The target was a DNA-binding XRE family transcriptional regulator from Salinibacter.

Target sequence: MTDAPPNASHEAPSMTPEDLAERARELREDSGLTQRDLADKIECAPSTISKAENYHEGDGMISARITIIEALTGETIEGPFYG

Starting minibinder: SLLYFVLLIPGLGVNLLEQGNSFRVIADDREELEESVRLAIKEYYPDKEVEVEQINDHMVNIKFSEPIDPKEFAKAMKKAYKKVKKERAKRASQ

In silico complex, binder last:
Amino acid sequence: MTDAPPNASHEAPSMTPEDLAERARELREDSGLTQRDLADKIECAPSTISKAENYHEGDGMISARITIIEALTGETIEGPFYG
Amino acid sequence: SLLYFVLLIPGLGVNLLEQGNSFRVIADDREELEESVRLAIKEYYPDKEVEVEQINDHMVNIKFSEPIDPKEFAKAMKKAYKKVKKERAKRASQ
């Protein structure tokens, strides 16, 4: 018998690497920033943003996705993460 | 508006959480994360009081007892991370 958790944070749902990529892209687009705009703000290559937003199995981009999401939302994402 | 971007490189991210004394370090690999944090503190902040809290396999919170320059912290983490990756790659090639 399972009860729903009473007050999971806004980030309680589990996320796959693919979910993280989609969320990072949506947040950037909703902010009105191009990939280059975001890359300039972070001082990274635009290809890093592109790879973070476009999931490929085994791509090693979990940290980039989380960093982008937290920076753009101001909210923490604590997992679990599948990948 | 809430977090301040400090560093994003392949495999490692750093965000500022508070007035320059608390940082979130985010990494792809748990062991690289743990080793990099330990090395950065040992090499660049050996005399600072610091609290390290592992949040999950990808995230560590680091809180200093005093304000720390975020750009200098980012440089320290970048140097430590690169050393850890270099050493791990060397071991893997043996």
């Amino acid at each position: 018998m399972t009860d729903a958790p009473p007050n999971a944070s806004h980030e309680a749902p589990s996320m796959t690497p693919e979910d993280l990529a989609e969320r990072a892209r949506e947040l950037r687009e909703d902010s009105g920033l191009t990939q280059r705009d975001l890359a300039d703000k972070i001082e990274c290559a635009p290809s890093t943003i592109s790879k973070a937003e476009n999931y490929h199995e085994g791509d090693g981009m979990i940290s980039a996705r989380i960093t982008i999401i937290e920076a753009l939302t101001g909210e923490t994402i604590e997992g679990p993460f599948y990948g | 508006s809430l977090l301040y971007f400090v560093l994003l490189i392949p495999g490692l991210g750093v965000n500022l959480l508070e007035q320059g004394n608390s940082f979130r370090v985010i990494a792809d690999d748990r062991e690289e994360l743990e080793e990099s944090v330990r090395l950065a503190i040992k090499e660049y902040y050996p005399d600072k009081e610091v609290e390290v809290e592992q949040i999950n396999d990808h995230m560590v919170n680091i809180k200093f007892s005093e304000p720390i320059d975020p750009k200098e912290f980012a440089k320290a983490m970048k140097k430590a991370y690169k050393k850890v990756k270099k050493e791990r790659a060397k071991r893997a090639s043996q």

Nothing was measured in a laboratory: every structure and every effect came from computer prediction.

The first mutant had threonine in place of Leu7 and lysine in place of Ala92, which raised predicted affinity. Position 7, on the first strand, only grazed the target before and after, and position 92, on the second helix, made no lasting contact. Nearby, binder Val6 gained packing on target Ile42 and Ala71, while binder Phe5 left Ile42 and Thr67. This repacking may explain the gain. Both swaps entered the baseline, the best design so far.

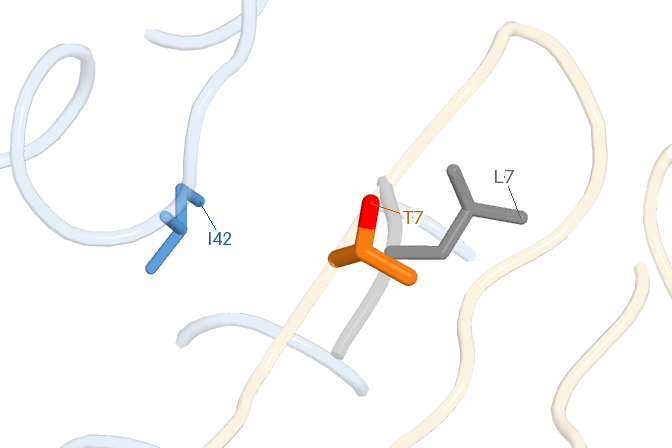
Threonine (orange) in place of Leu7 (gray), with target Ile42 (blue). Throughout, dashed lines are the polar contacts of just the one model drawn; the text goes by what most predictions agree on, which may be fewer bonds.

Arginine in place of Lys63 was estimated to leave binding about the same. Neither positively charged side chain engaged the target from this fifth-strand site, and the baseline stood.

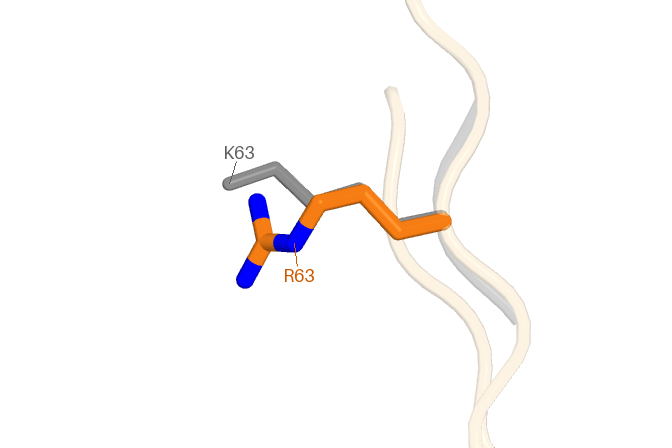
Arginine in place of Lys63, with no target residue close enough to draw.

Against the baseline, glutamine in place of Leu2, aspartate in place of Gly11 and threonine in place of Gly13 were predicted to give a poorer binder. Loop residue 2 lost its packing on target Leu72, residue 11 kept its backbone hydrogen bond to target Ser63, and Thr13 bonded to target Thr67. The binder shifted, losing contacts at Leu3 and Val6 that perhaps outweighed its new ones. The swaps were dropped.

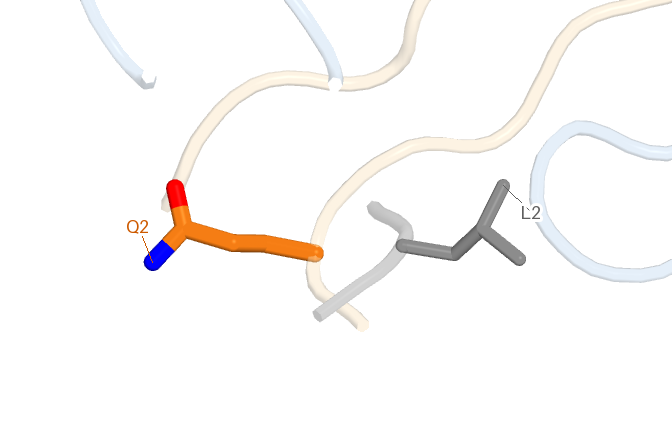
Glutamine in place of Leu2, with the old binder laid onto the new pose.

Relative to the baseline, leucine in place of Asn15, glycine in place of Gln19 and arginine in place of Lys63 made a better predicted binder. On the second strand, asparagine had only brushed target Thr67, Glu70 and Ala71, whereas leucine packed against them, as suits a nonpolar side chain meeting methyl and methylene groups. The other sites made no lasting contact, so Leu15 was a plausible but unproven cause. All three swaps were kept.

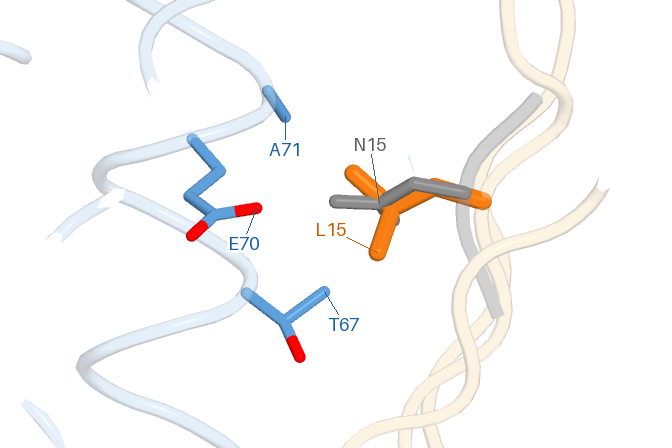
Leucine in place of Asn15, with target Thr67, Glu70 and Ala71.

Carrying tyrosine in place of Val6, histidine in place of Ala27 and isoleucine in place of His58, the binder formed a far weaker modelled interaction than the baseline. Tyr6 added packing on target Lys41, and loop residue 27 still only grazed target Ser63. However, loop residue 58 lost target Ile62, and binder Asp28 lost its hydrogen bonds to the backbone of Ile62 and Ser63. Disturbing that polar anchor probably mattered. The mutant was discarded.

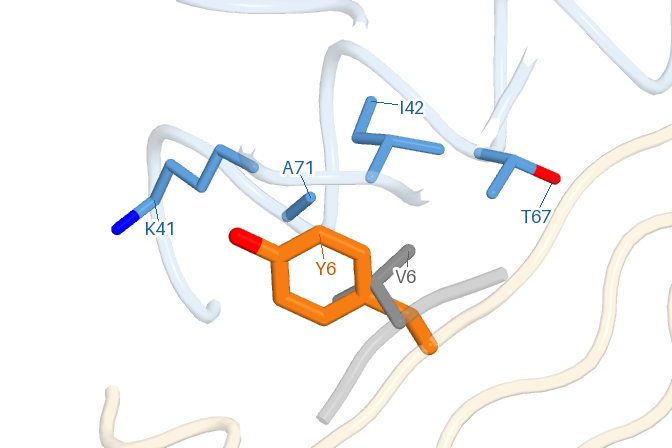
Tyrosine in place of Val6, with target Lys41, Ile42, Thr67 and Ala71.

Tyrosine in place of Ile26 sharply lowered predicted affinity and was rejected. Both side chains packed from the third strand onto target Ser63, Ile66 and Thr67, and tyrosine even added a hydrogen bond to Glu70. The contacts did not explain the loss, though a large ring may fit this helical surface less well than a compact, branched group.

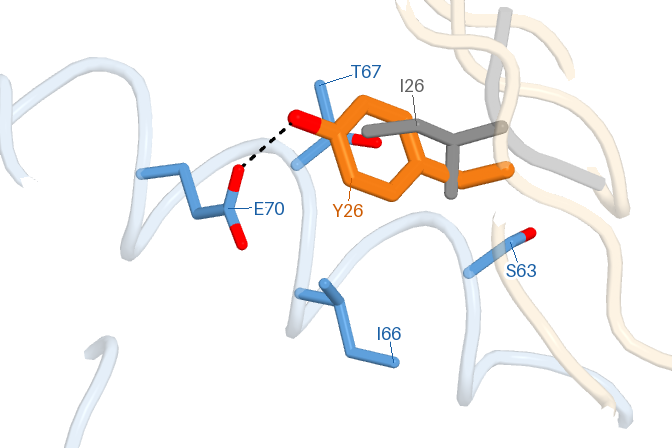
Tyrosine in place of Ile26, with target Ser63, Ile66, Thr67 and Glu70.

Aspartate in place of Pro10, proline in place of Gly20 and valine in place of Ala80 were estimated to boost binding, and joined the baseline. These sites, two in loops and one in the second helix, had no stable target contact before or after. Binder Leu8 gained a backbone-to-backbone hydrogen bond with target Ile42, while binder Leu15 left target Thr67, suggesting an indirect effect through the binder's shape.

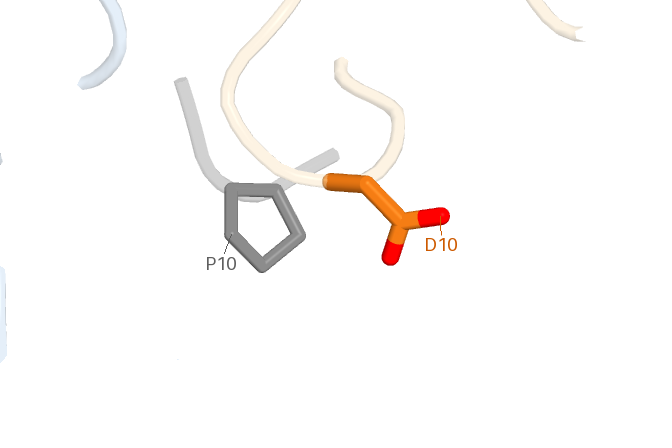
Aspartate in place of Pro10, with no target residue close enough to draw.

Tryptophan in place of Leu2, serine in place of Gly13 and valine in place of Met59 were predicted to leave a poorer binder than the baseline. Trp2 gave up packing on target Ala71 and merely skimmed Gly74 and Thr76. Ser13 bonded to target Thr67, but Val59, on the fifth strand, seemed too short to reach target Ile66 and Ile77 as methionine had. None was retained.

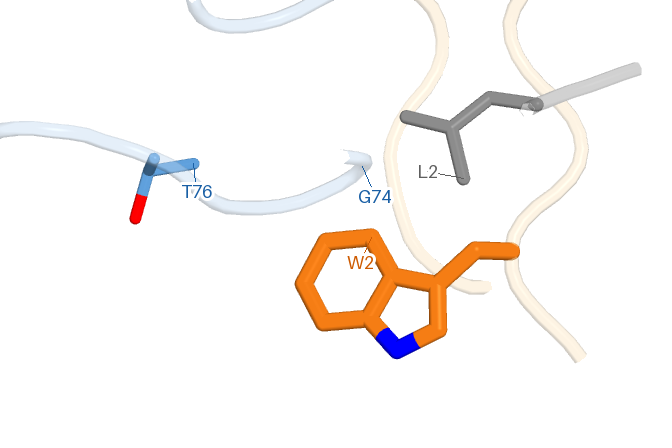
Tryptophan in place of Leu2, with target Gly74 and Thr76 and the old binder laid onto the new pose.

Aspartate in place of Leu3, tyrosine in place of Gly13 and asparagine in place of His58 made a far poorer predicted binder, which was set aside. No reliable bound arrangement emerged, so the new contacts were unknown. Previously, Leu3 had lacked a lasting contact, Gly13 had grazed target Thr67, and His58 had rested on target Ile62, Ile66 and Phe81. Crowding by Tyr13 was one possible cause.

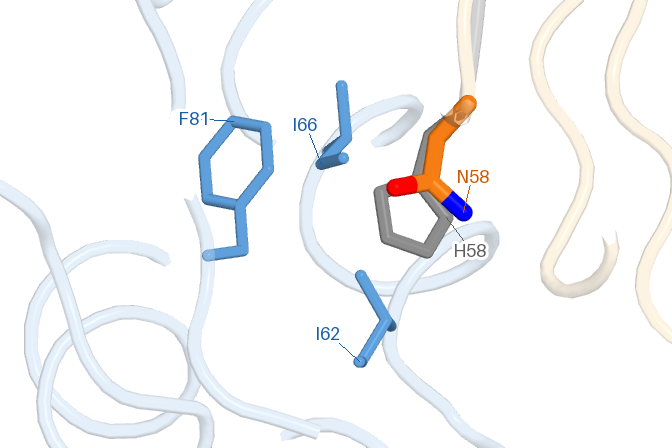
Asparagine in place of His58, laid onto the earlier pose, with target Ile62, Ile66 and Phe81.

With alanine in place of Leu8, the computed interaction was far weaker than the baseline's, and the binder could not be placed reliably. Leucine had reached from the first strand to target Ile42, Thr48, Ala64 and Thr67. A lone methyl group presumably could not cover this largely nonpolar patch, so leucine stayed.

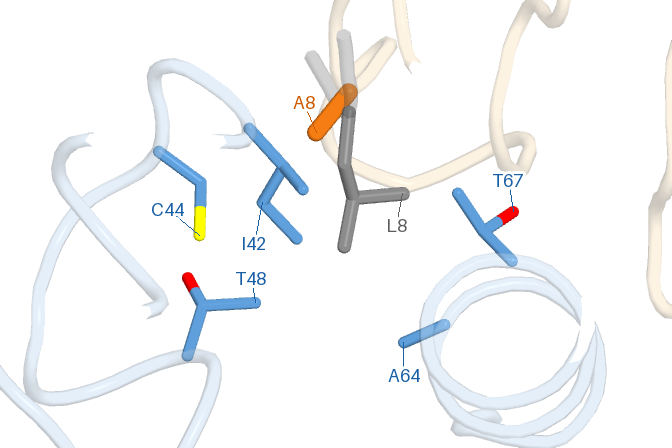
Alanine in place of Leu8, laid onto the earlier pose, with target Ile42, Cys44, Thr48, Ala64 and Thr67.

Tyrosine in place of Leu15 greatly reduced predicted affinity and was not kept. It preserved packing on target Glu70 and added a hydrogen bond to it, so the contacts offered no explanation. As at binder position 26, an extra hydrogen bond did not guarantee a better design.

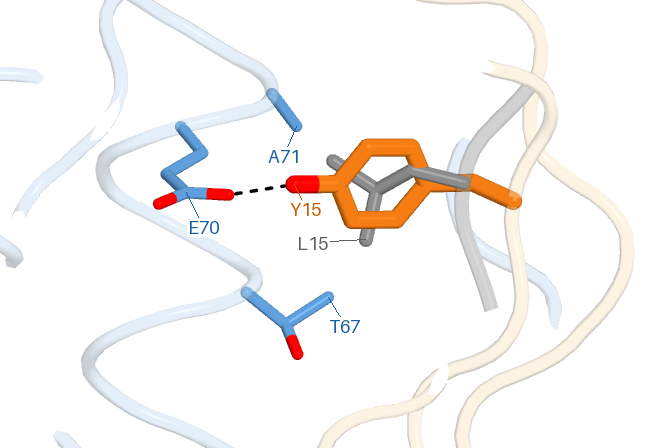
Tyrosine in place of Leu15, with target Thr67, Glu70 and Ala71.

Isoleucine in place of Tyr4, aspartate in place of Thr7 and asparagine in place of His58 were estimated to diminish binding. Loop residue 4 remained out of contact. Asp7 retained only a light touch on target Glu43, pairing like charges, and Asn58 held target Ile66 and Phe81 but lost Ile62. Either change could have hurt, and the baseline stood.

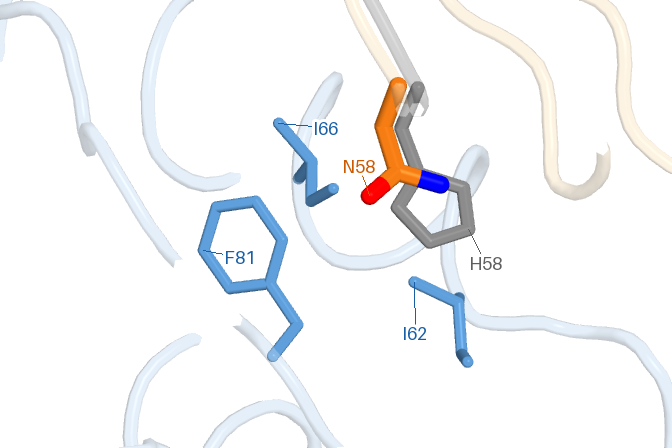
Asparagine in place of His58, with target Ile62, Ile66 and Phe81.

Against the baseline, alanine in place of Gly13 was predicted to give a far poorer binder and was rejected. Alanine pressed on target Thr67, which glycine had only grazed. Binder Val6 lost target Ala71, and binder Leu8 lost its backbone bond to target Ile42. Even a methyl group here may have propped the second strand away from the target, consistent with the losses in the mutants bearing threonine, serine or tyrosine at this site.

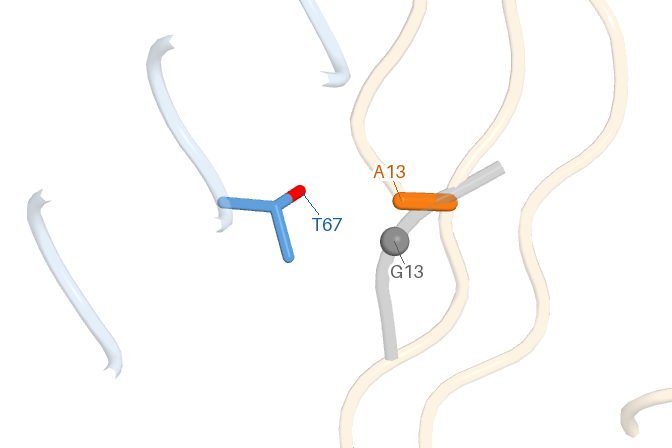
Alanine in place of Gly13, with target Thr67.

Methionine in place of Leu8 made a poorer predicted binder of the target. It kept the backbone bond to target Ile42 and the packing on Ala64 and Thr67, but traded packing on Ile42 and Thr48 for Cys44. Branched leucine apparently fitted this patch better than a flexible, unbranched chain, and it remained.

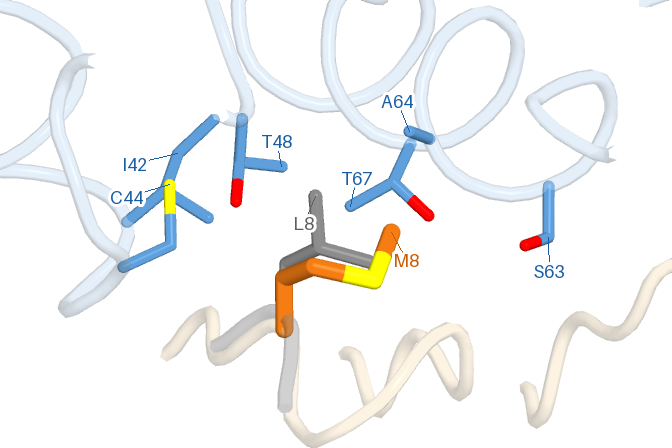
Methionine in place of Leu8, with target Ile42, Cys44, Thr48, Ala64 and Thr67.

Carrying isoleucine in place of Leu2 and threonine in place of Met59, the binder formed a weaker modelled interaction than the baseline. Residue 2 lost target Ala71, and residue 59 lost target Ile66 and Ile77. Both replacements branch close to the backbone and may have lacked the shape or reach required. Neither was kept.

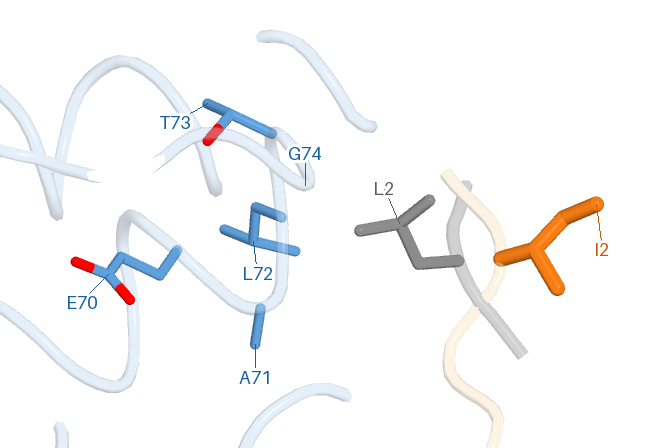
Isoleucine in place of Leu2, with target Glu70 through Gly74.

Tyrosine in place of Thr7, glycine in place of Ala27 and glycine in place of Asn56 lowered predicted affinity. Tyr7 settled against target Glu43, which threonine had only brushed, and residue 27 still grazed target Ser63. Residue 56, on the fourth strand, lost faint contacts with target Ile77, Gly79 and Phe81. The glycines may have loosened the fold, and the mutant was dropped.

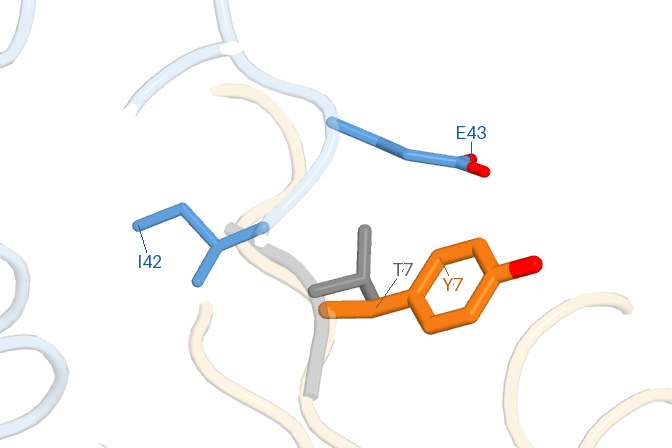
Tyrosine in place of Thr7, with target Ile42 and Glu43.

Leucine in place of Ser22 was estimated to strengthen binding and was kept. Neither residue held onto the target from this third-strand site, although binder Leu3 gained packing on target Gly74. That contact had also appeared in poorer mutants, so the reason remained unclear.

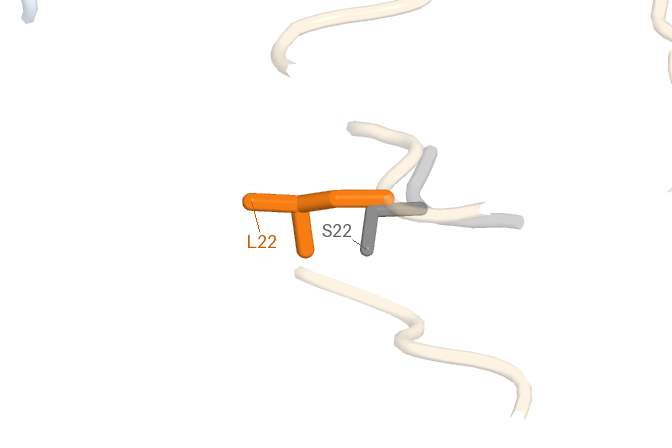
Leucine in place of Ser22, with no target residue close enough to draw.

Tyrosine in place of Leu8 and isoleucine in place of Asp28 were predicted to leave a far poorer binder than the baseline, with no dependable bound arrangement. Tyrosine may have overfilled leucine's patch, and isoleucine's side chain could not reproduce aspartate's hydrogen bonds to target Ile62 and Ser63. The effects could not be separated, and both swaps were discarded.

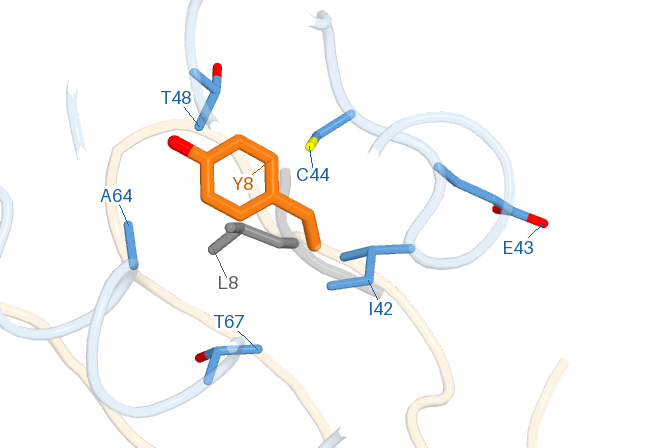
Tyrosine in place of Leu8, laid onto the earlier pose, with target Ile42, Glu43, Cys44, Thr48, Ala64 and Thr67.

The best design overall carried Thr7, Asp10, Leu15, Gly19, Pro20, Leu22, Arg63, Val80 and Lys92. It was predicted to bind far better than the starting design, with a confidently modelled interface.

Final sequence: SLLYFVTLIDGLGVLLLEGPNLFRVIADDREELEESVRLAIKEYYPDKEVEVEQINDHMVNIRFSEPIDPKEFAKAMKKVYKKVKKERAKRKSQ

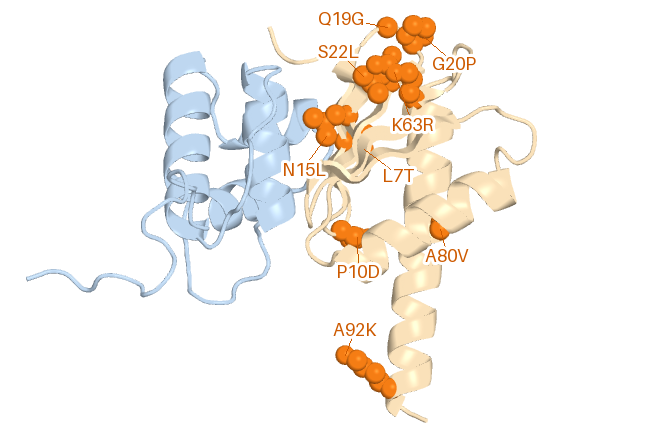
The final complex, with the target pale blue, the binder pale orange and side chains that differ from the start as orange spheres.

The predictions favored moderately sized nonpolar side chains against the target's helices: binder Leu8 on target Ile42, Cys44, Thr48, Ala64 and Thr67; binder Ile26 on target Ser63, Ile66 and Thr67; and binder Leu15 on target Glu70. On less direct evidence, they favored binder Leu2, Leu3 and Val6 around target Ala71, and binder His58 and the long Met59 over target Ile66 and Phe81. Polar anchors completed the interface, with binder Asp28 bonding to target Ile62 and Ser63, the backbone of binder Gly11 bonding to Ser63, and binder Arg24 forming a salt bridge with target Glu70.

On the binder, the predictions argued against adding a side chain at position 13, placing tyrosine at 15 or 26, replacing Leu8 and, more tentatively, shortening Met59. They generally favored preserving close packing over adding side-chain hydrogen bonds, while leaving room for gains at sites outside the interface.